The target is the ferric uptake regulation protein: MSSTIPALPANYRTVLDVVEAAGPGTHLTAQEIWLRSRRLQPRIGFATVHRGLLRLHQLGAVMKIEVPGGASAVYEPAATPHAHFRCAGCGTIDDLAFAVPAETVKALAARLGVAIEAETITFTGRCATCASDDGLERV

The starting minibinder, 85 residues long: SREEEMRRRMERRGFGGLFPEFQRFHREFQRFLRGFSRELRREMEDLFFNDFFDLAEEAESPEEFQREMPITVSALRQLARQRAQ

The two are predicted to dock like this:
């Protein structure tokens, strides 16, 4: 495969391999990716992973998901657009089978006179477990 | 010392002229860390050198190395804040 960029460090390949091995639907922070990357490259630096994720995101190889409330962003392999749900109780992030209908996005772009290149939708609430845990705690 | 090791690594790559700037970033990072526990400061100092050792291997030019230094420090500061919570 002639995709080797002469300037692309082996460490960035390791980062991509970690994100891809986690698979779609698994949302990892840079710190979690770094810890997994160290199993393959024990001396890989944290900022190295962070730079790798930035580069891979710019290349479209990973998706970056901003998390409301100042929590760390999470990453996953690039995929078709979809929404996310974040539990404020446990912090779990789930994929939702939801996207704004394409015709709605197109209509908005036309109305505003803009090109829409990406959308990011995250719902925040309490997952079924955390909602049930409120009842279990009896507080 | 790890600073001395960093100097040697930078010199091997042709980046030795940037060592004073690296030292400035290191001192600034140490000042930033004064607000954290002793254990976290030690951990972050180790990570600082790991990251800069990696950058010395990765960068293909002095210009790239210089550009990436502040980005590297910024990522480490963010990690330190996250770990302090």
């Amino acid at each position: 495969m002639s995709s080797t960029i002469p300037a692309l460090p082996a460490n960035y390949r390791t980062v991509l391999d970690v994100v891809e091995a986690a698979g779609p639907g698994t949302h990892l922070t840079a710190q979690e990716i770094w810890l997994r990357s160290r199993r393959l490259q024990p001396r890989i630096g944290f900022a190295t992973v962070h730079r790798g994720l930035l580069r891979l995101h710019q290349l479209g190889a990973v998706m970056k998901i901003e998390v409301p409330g100042g929590a760390s962003a999470v990453y996953e392999p690039a995929a078709t657009p979809h929404a996310h749900f974040r539990c404020a109780g446990c912090g779990t992030i789930d994929d939702l089978a939801f996207a704004v209908p394409a015709e709605t996005v197109k209509a908005l772009a036309a109305r505003l006179g803009v090109a829409i290149e990406a959308e990011t939708i995250t719902f925040t609430g309490r997952c079924a477990t955390c909602a049930s845990d409120d009842g279990l705690e009896r507080v | 010392s790890r600073e001395e090791e960093m100097r040697r690594r930078m010199e091997r790559r042709g980046f030795g002229g940037l060592f004073p700037e690296f030292q400035r970033f290191h001192r600034e990072f140490q000042r930033f860390l004064r607000g954290f526990s002793r254990e976290l400061r030690r951990e972050m100092e180790d990570l600082f050198f790991n990251d800069f050792f990696d950058l010395a291997e990765e960068a293909e030019s002095p210009e790239e190395f210089q550009r990436e230094m502040p980005i590297t420090v910024s990522a480490l500061r963010q990690l330190a804040r996250q770990r302090a919570q």

The site centres on target Gly45 and the helix after it, which carries Phe46, Ala47, Thr48, His50 and Arg51. Target Asn11, Tyr12, Gln31, Trp34, Arg38, Arg43 and Ile44 lie around it. The binder faces the site with its third and fourth helices.

Every structure and outcome here is a computed estimate, and nothing has been measured. Changes are always to the binder, and the residues they contact are the target's. Each design is compared with the baseline, the best so far.

Q: The first design is p.Asp51Glu + p.Gln82Asn. Binder Asp51, in helix 3, packs against Gly45, Phe46 and Ala47 and hydrogen-bonds to the backbone from Phe46 to Thr48. Binder Gln82, in helix 4, hydrogen-bonds to Ser72. Is predicted binding more or less avid?

A: Less avid, with no dependable binding arrangement. Aspartate suits the exposed backbone NH groups at a helix's start, and glutamate may overreach, though either change could be responsible.

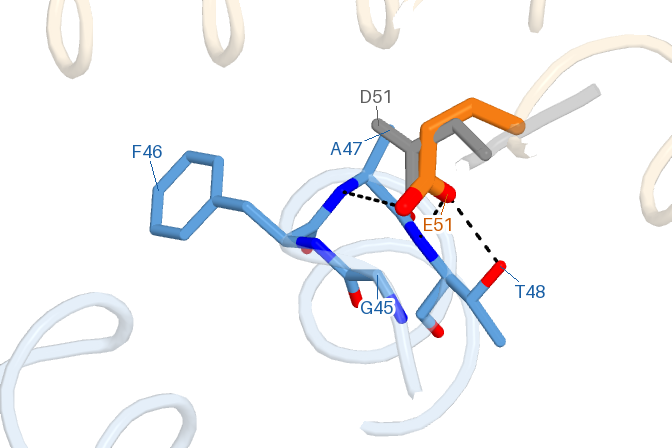
The p.Asp51Glu change beside target Gly45 to Thr48, with the old side chain gray, the new one orange and the target blue. Each close-up shows one of several predicted models, with close polar atoms joined by dashes; some don't hold up in repeat predictions, and the text doesn't count them.

Q: Binder Glu58, in helix 3, hydrogen-bonds to Asn11 and forms a salt bridge with Arg51. Binder Ala75, in helix 4, touches Phe46, Ala47 and His50. Is predicted binding preserved, improved or reduced by p.Glu58Arg + p.Ala75Gly?

A: Reduced, and the binder's placement is uncertain. Arginine probably repels Arg51, while glycine may weaken both helix and packing.

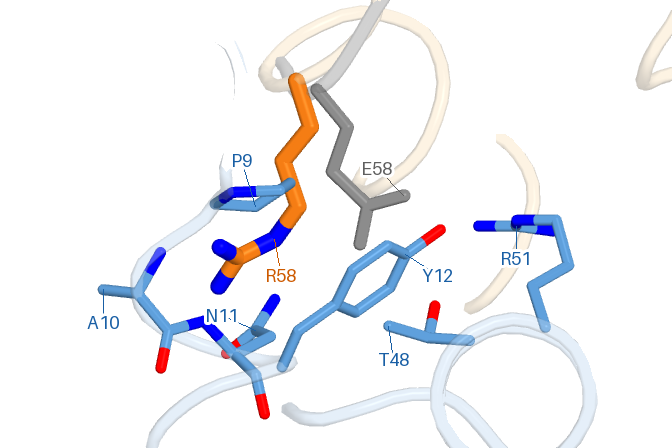
The p.Glu58Arg change, overlaid on the earlier pose, near target Asn11 and Arg51.

Q: Consider p.Asn50Asp + p.Gln78Met. Binder Asn50, in helix 3, grazes Arg43, and Gln78, in helix 4, grazes His50. True or false: predicted binding falls below the baseline.

A: False; it is far better, and this becomes the baseline. Asp50 forms salt bridges with Arg38 and Arg43, Asp51 gains a hydrogen bond to Thr48, and Met78 has no lasting contact. Charge pairing is the likeliest reason.

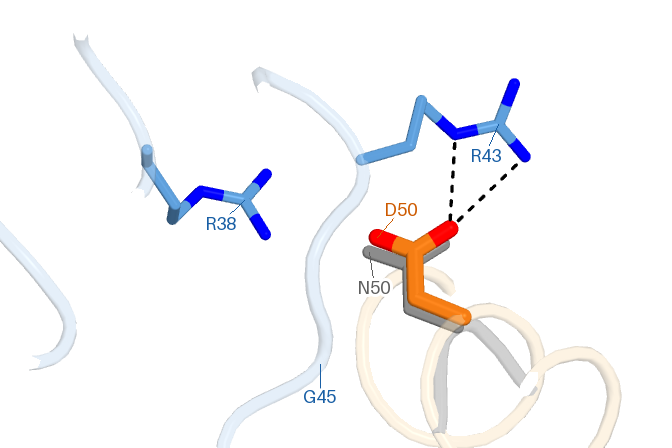
The p.Asn50Asp change beside target Arg38 and Arg43.

Q: Binder Asp54, in helix 3, hydrogen-bonds to Gly45's backbone and to Thr48, which it also rests against. Glu64, in helix 4, has no regular partner. Is p.Asp54Asn + p.Glu64Leu expected to bind more or less avidly?

A: More avidly, so both changes carry forward. Asn54 keeps the same contacts, Leu64 adds none, and binder Leu79 leaves Gln31. The contacts do not explain the gain.

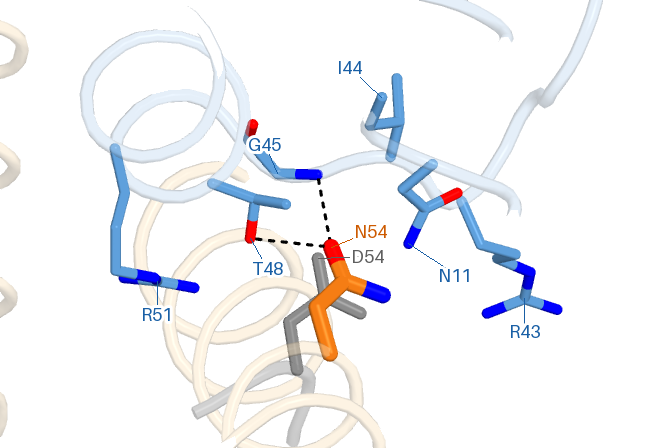
The p.Asp54Asn change near target Gly45 and Thr48.

Q: Binder Asp51 and Asn54 both hydrogen-bond around Gly45 to Thr48. Does p.Asp51Ala + p.Asn54Phe preserve, improve or reduce predicted binding?

A: It reduces it greatly, leaving no reliable pose. Neither new side chain can supply those hydrogen bonds, which probably matters.

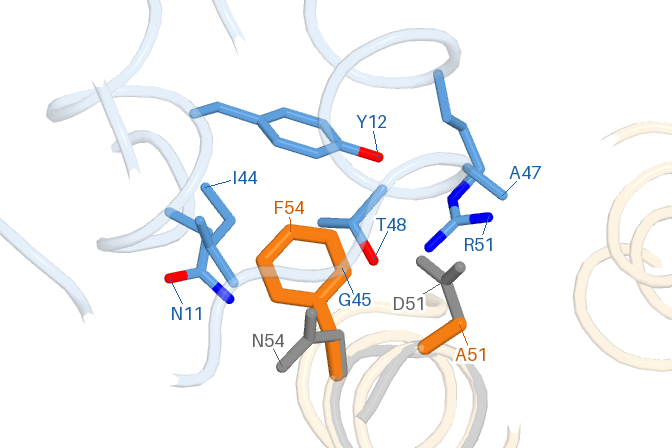
The p.Asp51Ala + p.Asn54Phe changes, overlaid on the earlier pose, near target Gly45, Ala47 and Thr48.

Q: Binder Asn54 holds Gly45 and Thr48. In this baseline, Glu58 packs against and hydrogen-bonds to Tyr12 while pairing with Arg51. True or false: p.Asn54Glu + p.Glu58Asp weakens predicted binding.

A: True, by a wide margin. Glu54 keeps its partners and adds Asn11 and Ile44, but Asp58, apparently too short, holds nothing steadily. Binder Asp50 also loses its Arg38 salt bridge.

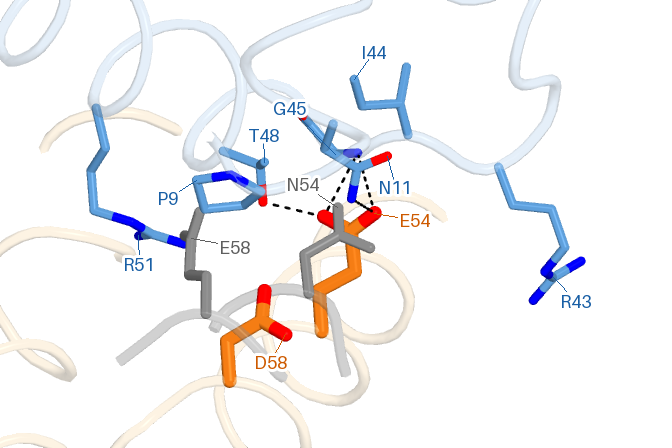
The p.Asn54Glu + p.Glu58Asp changes near target Asn11, Thr48 and Arg51.

Q: Binder Glu58 engages Tyr12 and Arg51, and Leu79, in helix 4, lies against Trp34 and Phe46. Is modelled binding more or less avid with p.Glu58Arg + p.Leu79Lys?

A: Much less avid, and no trustworthy pose emerges. Positive charge plausibly suits neither Arg51 nor the aromatic patch.

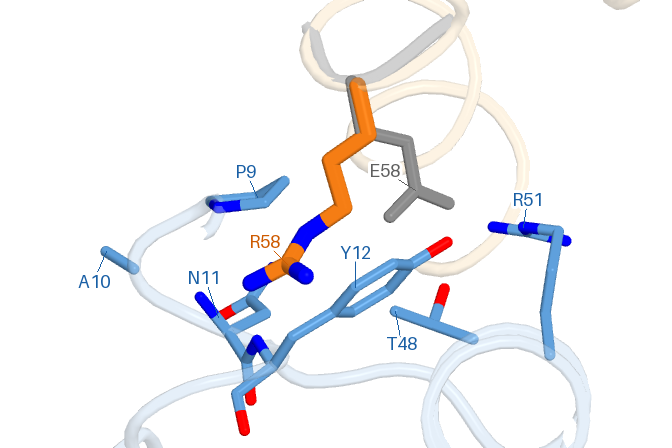
The p.Glu58Arg change, overlaid on the earlier pose, near target Tyr12 and Arg51.

Q: Binder Thr72, in helix 4, touches Ala47 and hydrogen-bonds to Arg51. Is predicted binding preserved, improved or reduced by p.Thr72Ser?

A: Sharply reduced. Serine keeps the hydrogen bond but loses Ala47, and Asp50's salt bridge to Arg38 disappears. Only a methyl group is removed, so its packing seems important.

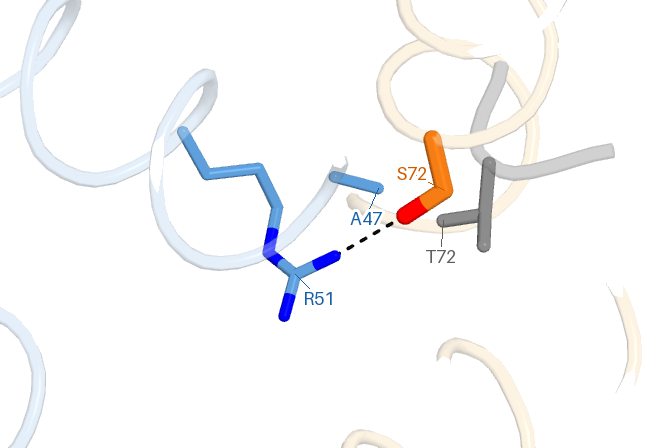
The p.Thr72Ser change beside target Ala47 and Arg51.

Q: Binder Leu47, in helix 3, rests on Trp34, while Glu58 holds Tyr12 and Arg51. True or false: p.Leu47Phe + p.Glu58Ala lowers predicted binding.

A: True, substantially. Phe47 reaches both Trp34 and Arg38, but Ala58 has no steady partner. The missing carboxylate is the likelier cause.

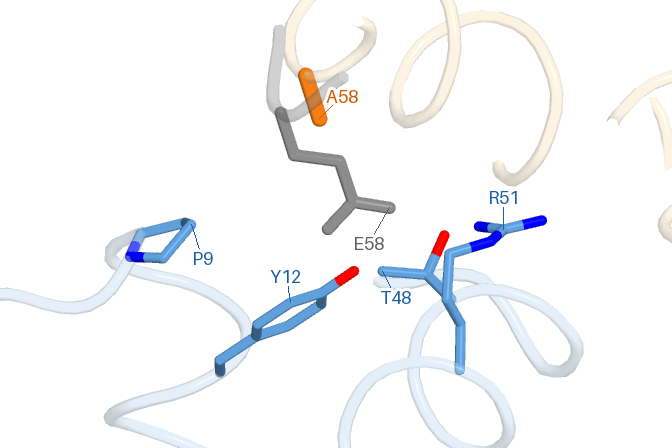
The p.Glu58Ala change near target Tyr12 and Arg51.

Q: Take p.Glu58Asp + p.Leu79Met, where glutamate contacts Tyr12 and Arg51, and leucine Trp34 and Phe46. Is binding expected to be more or less avid?

A: Less avid. Met79 keeps both aromatic partners, whereas Asp58 only hydrogen-bonds to Asn11, again suggesting insufficient reach.

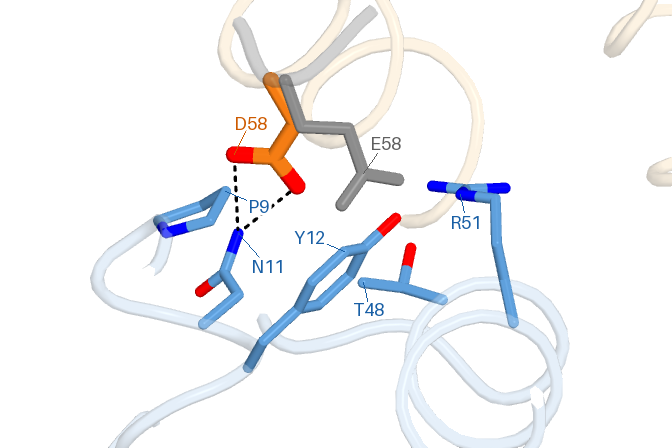
The p.Glu58Asp change near target Asn11, Tyr12 and Arg51.

Q: Binder Leu55, in helix 3, packs against Arg51, the salt-bridge partner of Glu58. Does p.Leu55Ile + p.Glu58Asp preserve, improve or reduce computed binding?

A: It reduces it markedly. Ile55 still touches Arg51, and Asp58 again finds only Asn11. Binder Glu68 now pairs with Arg51, apparently without making up the loss.

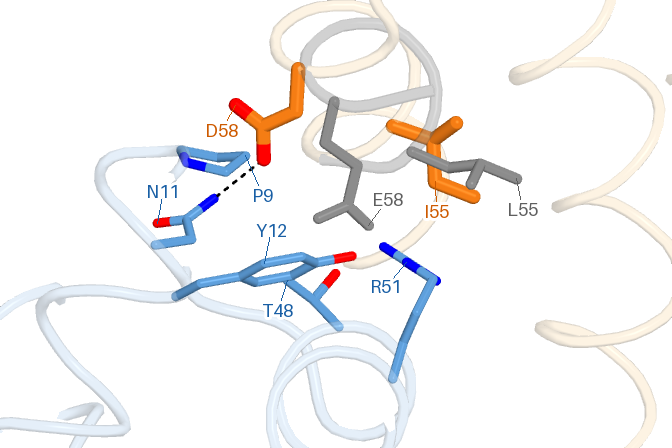
The p.Leu55Ile + p.Glu58Asp changes near target Asn11, Tyr12 and Arg51.

Q: Binder Asp51 bonds to the start of the target helix, and Met78 touches Phe46 in this baseline. True or false: predicted binding drops with p.Asp51Asn + p.Met78Gln.

A: True, steeply, with no convincing placement. Asparagine has aspartate's size without its charge, which the helix's start may favor. Lost methionine packing could also contribute.

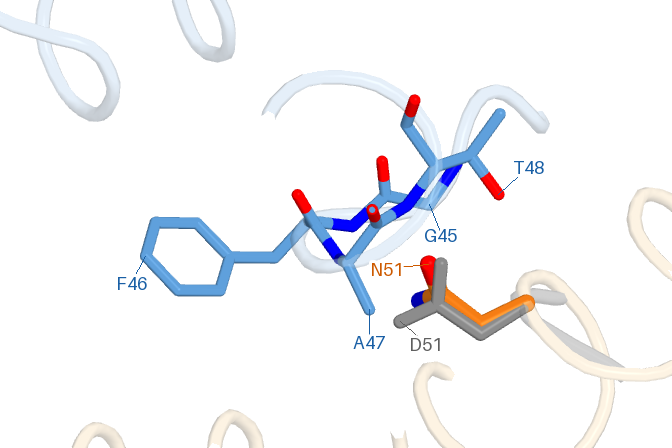
The p.Asp51Asn change, overlaid on the earlier pose, beside target Gly45 to Thr48.

Q: Binder Asp51 and Asn54 share the hydrogen bonds to Gly45 through Thr48. Is p.Asp51Leu + p.Asn54Asp predicted to bind more or less avidly?

A: Far less avidly, and the pose is unresolved. Earlier baselines accommodate Asp54, so suspicion falls on leucine, whose side chain cannot accept hydrogen bonds.

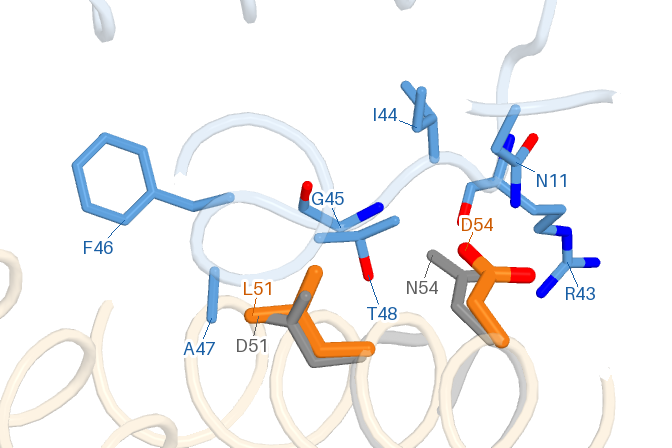
The p.Asp51Leu + p.Asn54Asp changes, overlaid on the earlier pose, near target Gly45 to Thr48.

Q: Binder Phe25, in helix 2, makes no consistent target contact, while Asp50 pairs with Arg38 and Arg43. Is predicted binding preserved, improved or reduced by p.Phe25Glu + p.Asp50Asn?

A: Heavily reduced. Asn50 only brushes Arg43, which supports a role for the charge. Glu25 stays off the interface but might disturb the binder's fold.

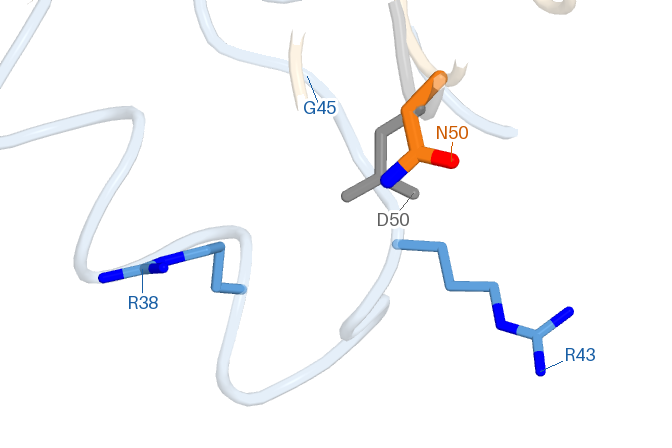
The p.Asp50Asn change beside target Arg38 and Arg43.

Q: Binder Asp51 grips the backbone from Phe46 to Thr48, and Glu58 holds Tyr12 and Arg51. True or false: p.Asp51Glu + p.Glu58Leu is expected to bind less well.

A: True, and the binder sits differently. Glu51 touches Gly45 and Phe46 but hydrogen-bonds only to Phe46's backbone. Leu58 packs on Ala47 and bonds to Arg51 through the backbone. These contacts seem poorer substitutes.

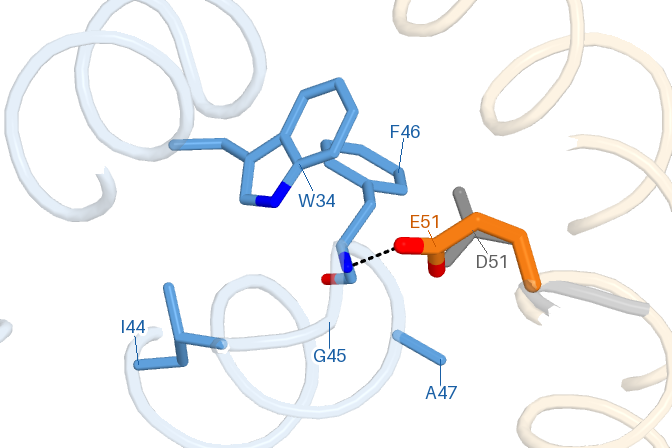
The p.Asp51Glu change near target Gly45, Phe46 and Ala47, with the old binder overlaid on the new pose.

Q: Binder Asn54 bonds to Gly45 and Thr48, and Glu60, in a loop, has no steady partner. Is predicted binding more or less avid with p.Asn54Phe + p.Glu60Tyr?

A: Much less avid, with no credible pose. A bulky ring probably fits this polar spot badly.

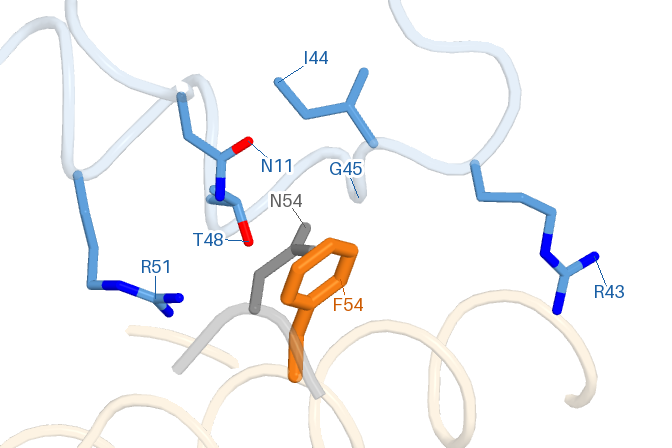
The p.Asn54Phe change near target Gly45 and Thr48.

Q: Binder Ala75 touches Phe46 and Ala47 in this baseline. Does p.Ala75Leu preserve, improve or reduce predicted binding?

A: It improves it, and the change is kept. Leucine retains both contacts and reaches His50, probably filling space that alanine leaves open.

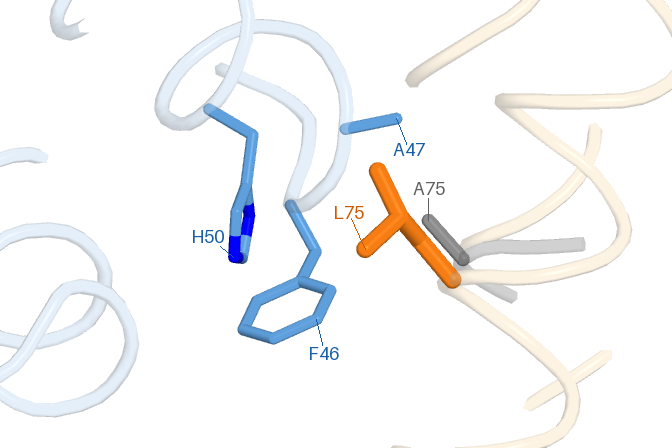
The p.Ala75Leu change beside target Phe46, Ala47 and His50.

The best design overall carries p.Asn50Asp + p.Asp54Asn + p.Glu64Leu + p.Ala75Leu + p.Gln78Met. It is predicted to bind far better than the start, through a confidently modelled interface.

Its sequence is: SREEEMRRRMERRGFGGLFPEFQRFHREFQRFLRGFSRELRREMEDLFFDDFFNLAEEAESPELFQREMPITVSLLRMLARQRAQ

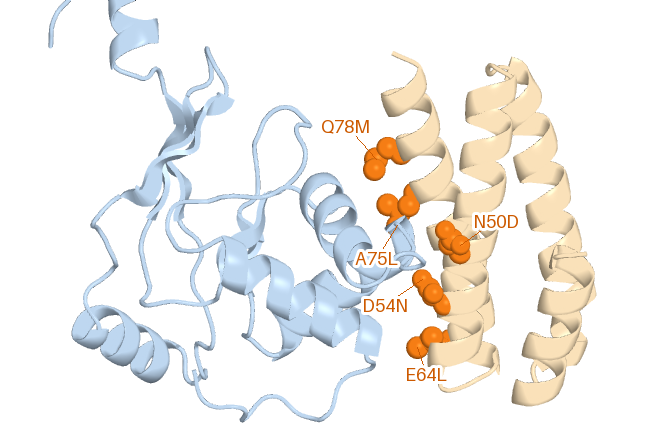
The final complex, with the target pale blue, the binder pale orange and the changed side chains as orange spheres.

Along binder helix 3, the predictions favor precisely sized polar side chains: Asp50 for target Arg38 and Arg43, Asp51 for the backbone from Phe46 to Thr48, Asn54 for Gly45 and Thr48, and Glu58 for Tyr12 and Arg51. Around these they favor nonpolar packing: Leu47 on target Trp34, Leu55 on Arg51, Thr72's methyl on Ala47, and Leu75, Met78 and Leu79 around Phe46.

They disfavor every tested replacement of binder Asp51 or Glu58, losing the charge at 50, an aromatic ring at 54, lysine at 79, and smaller side chains at 72 or 75. Only p.Thr72Ser and p.Ala75Leu are tested alone, so the other preferences are inferences from paired changes.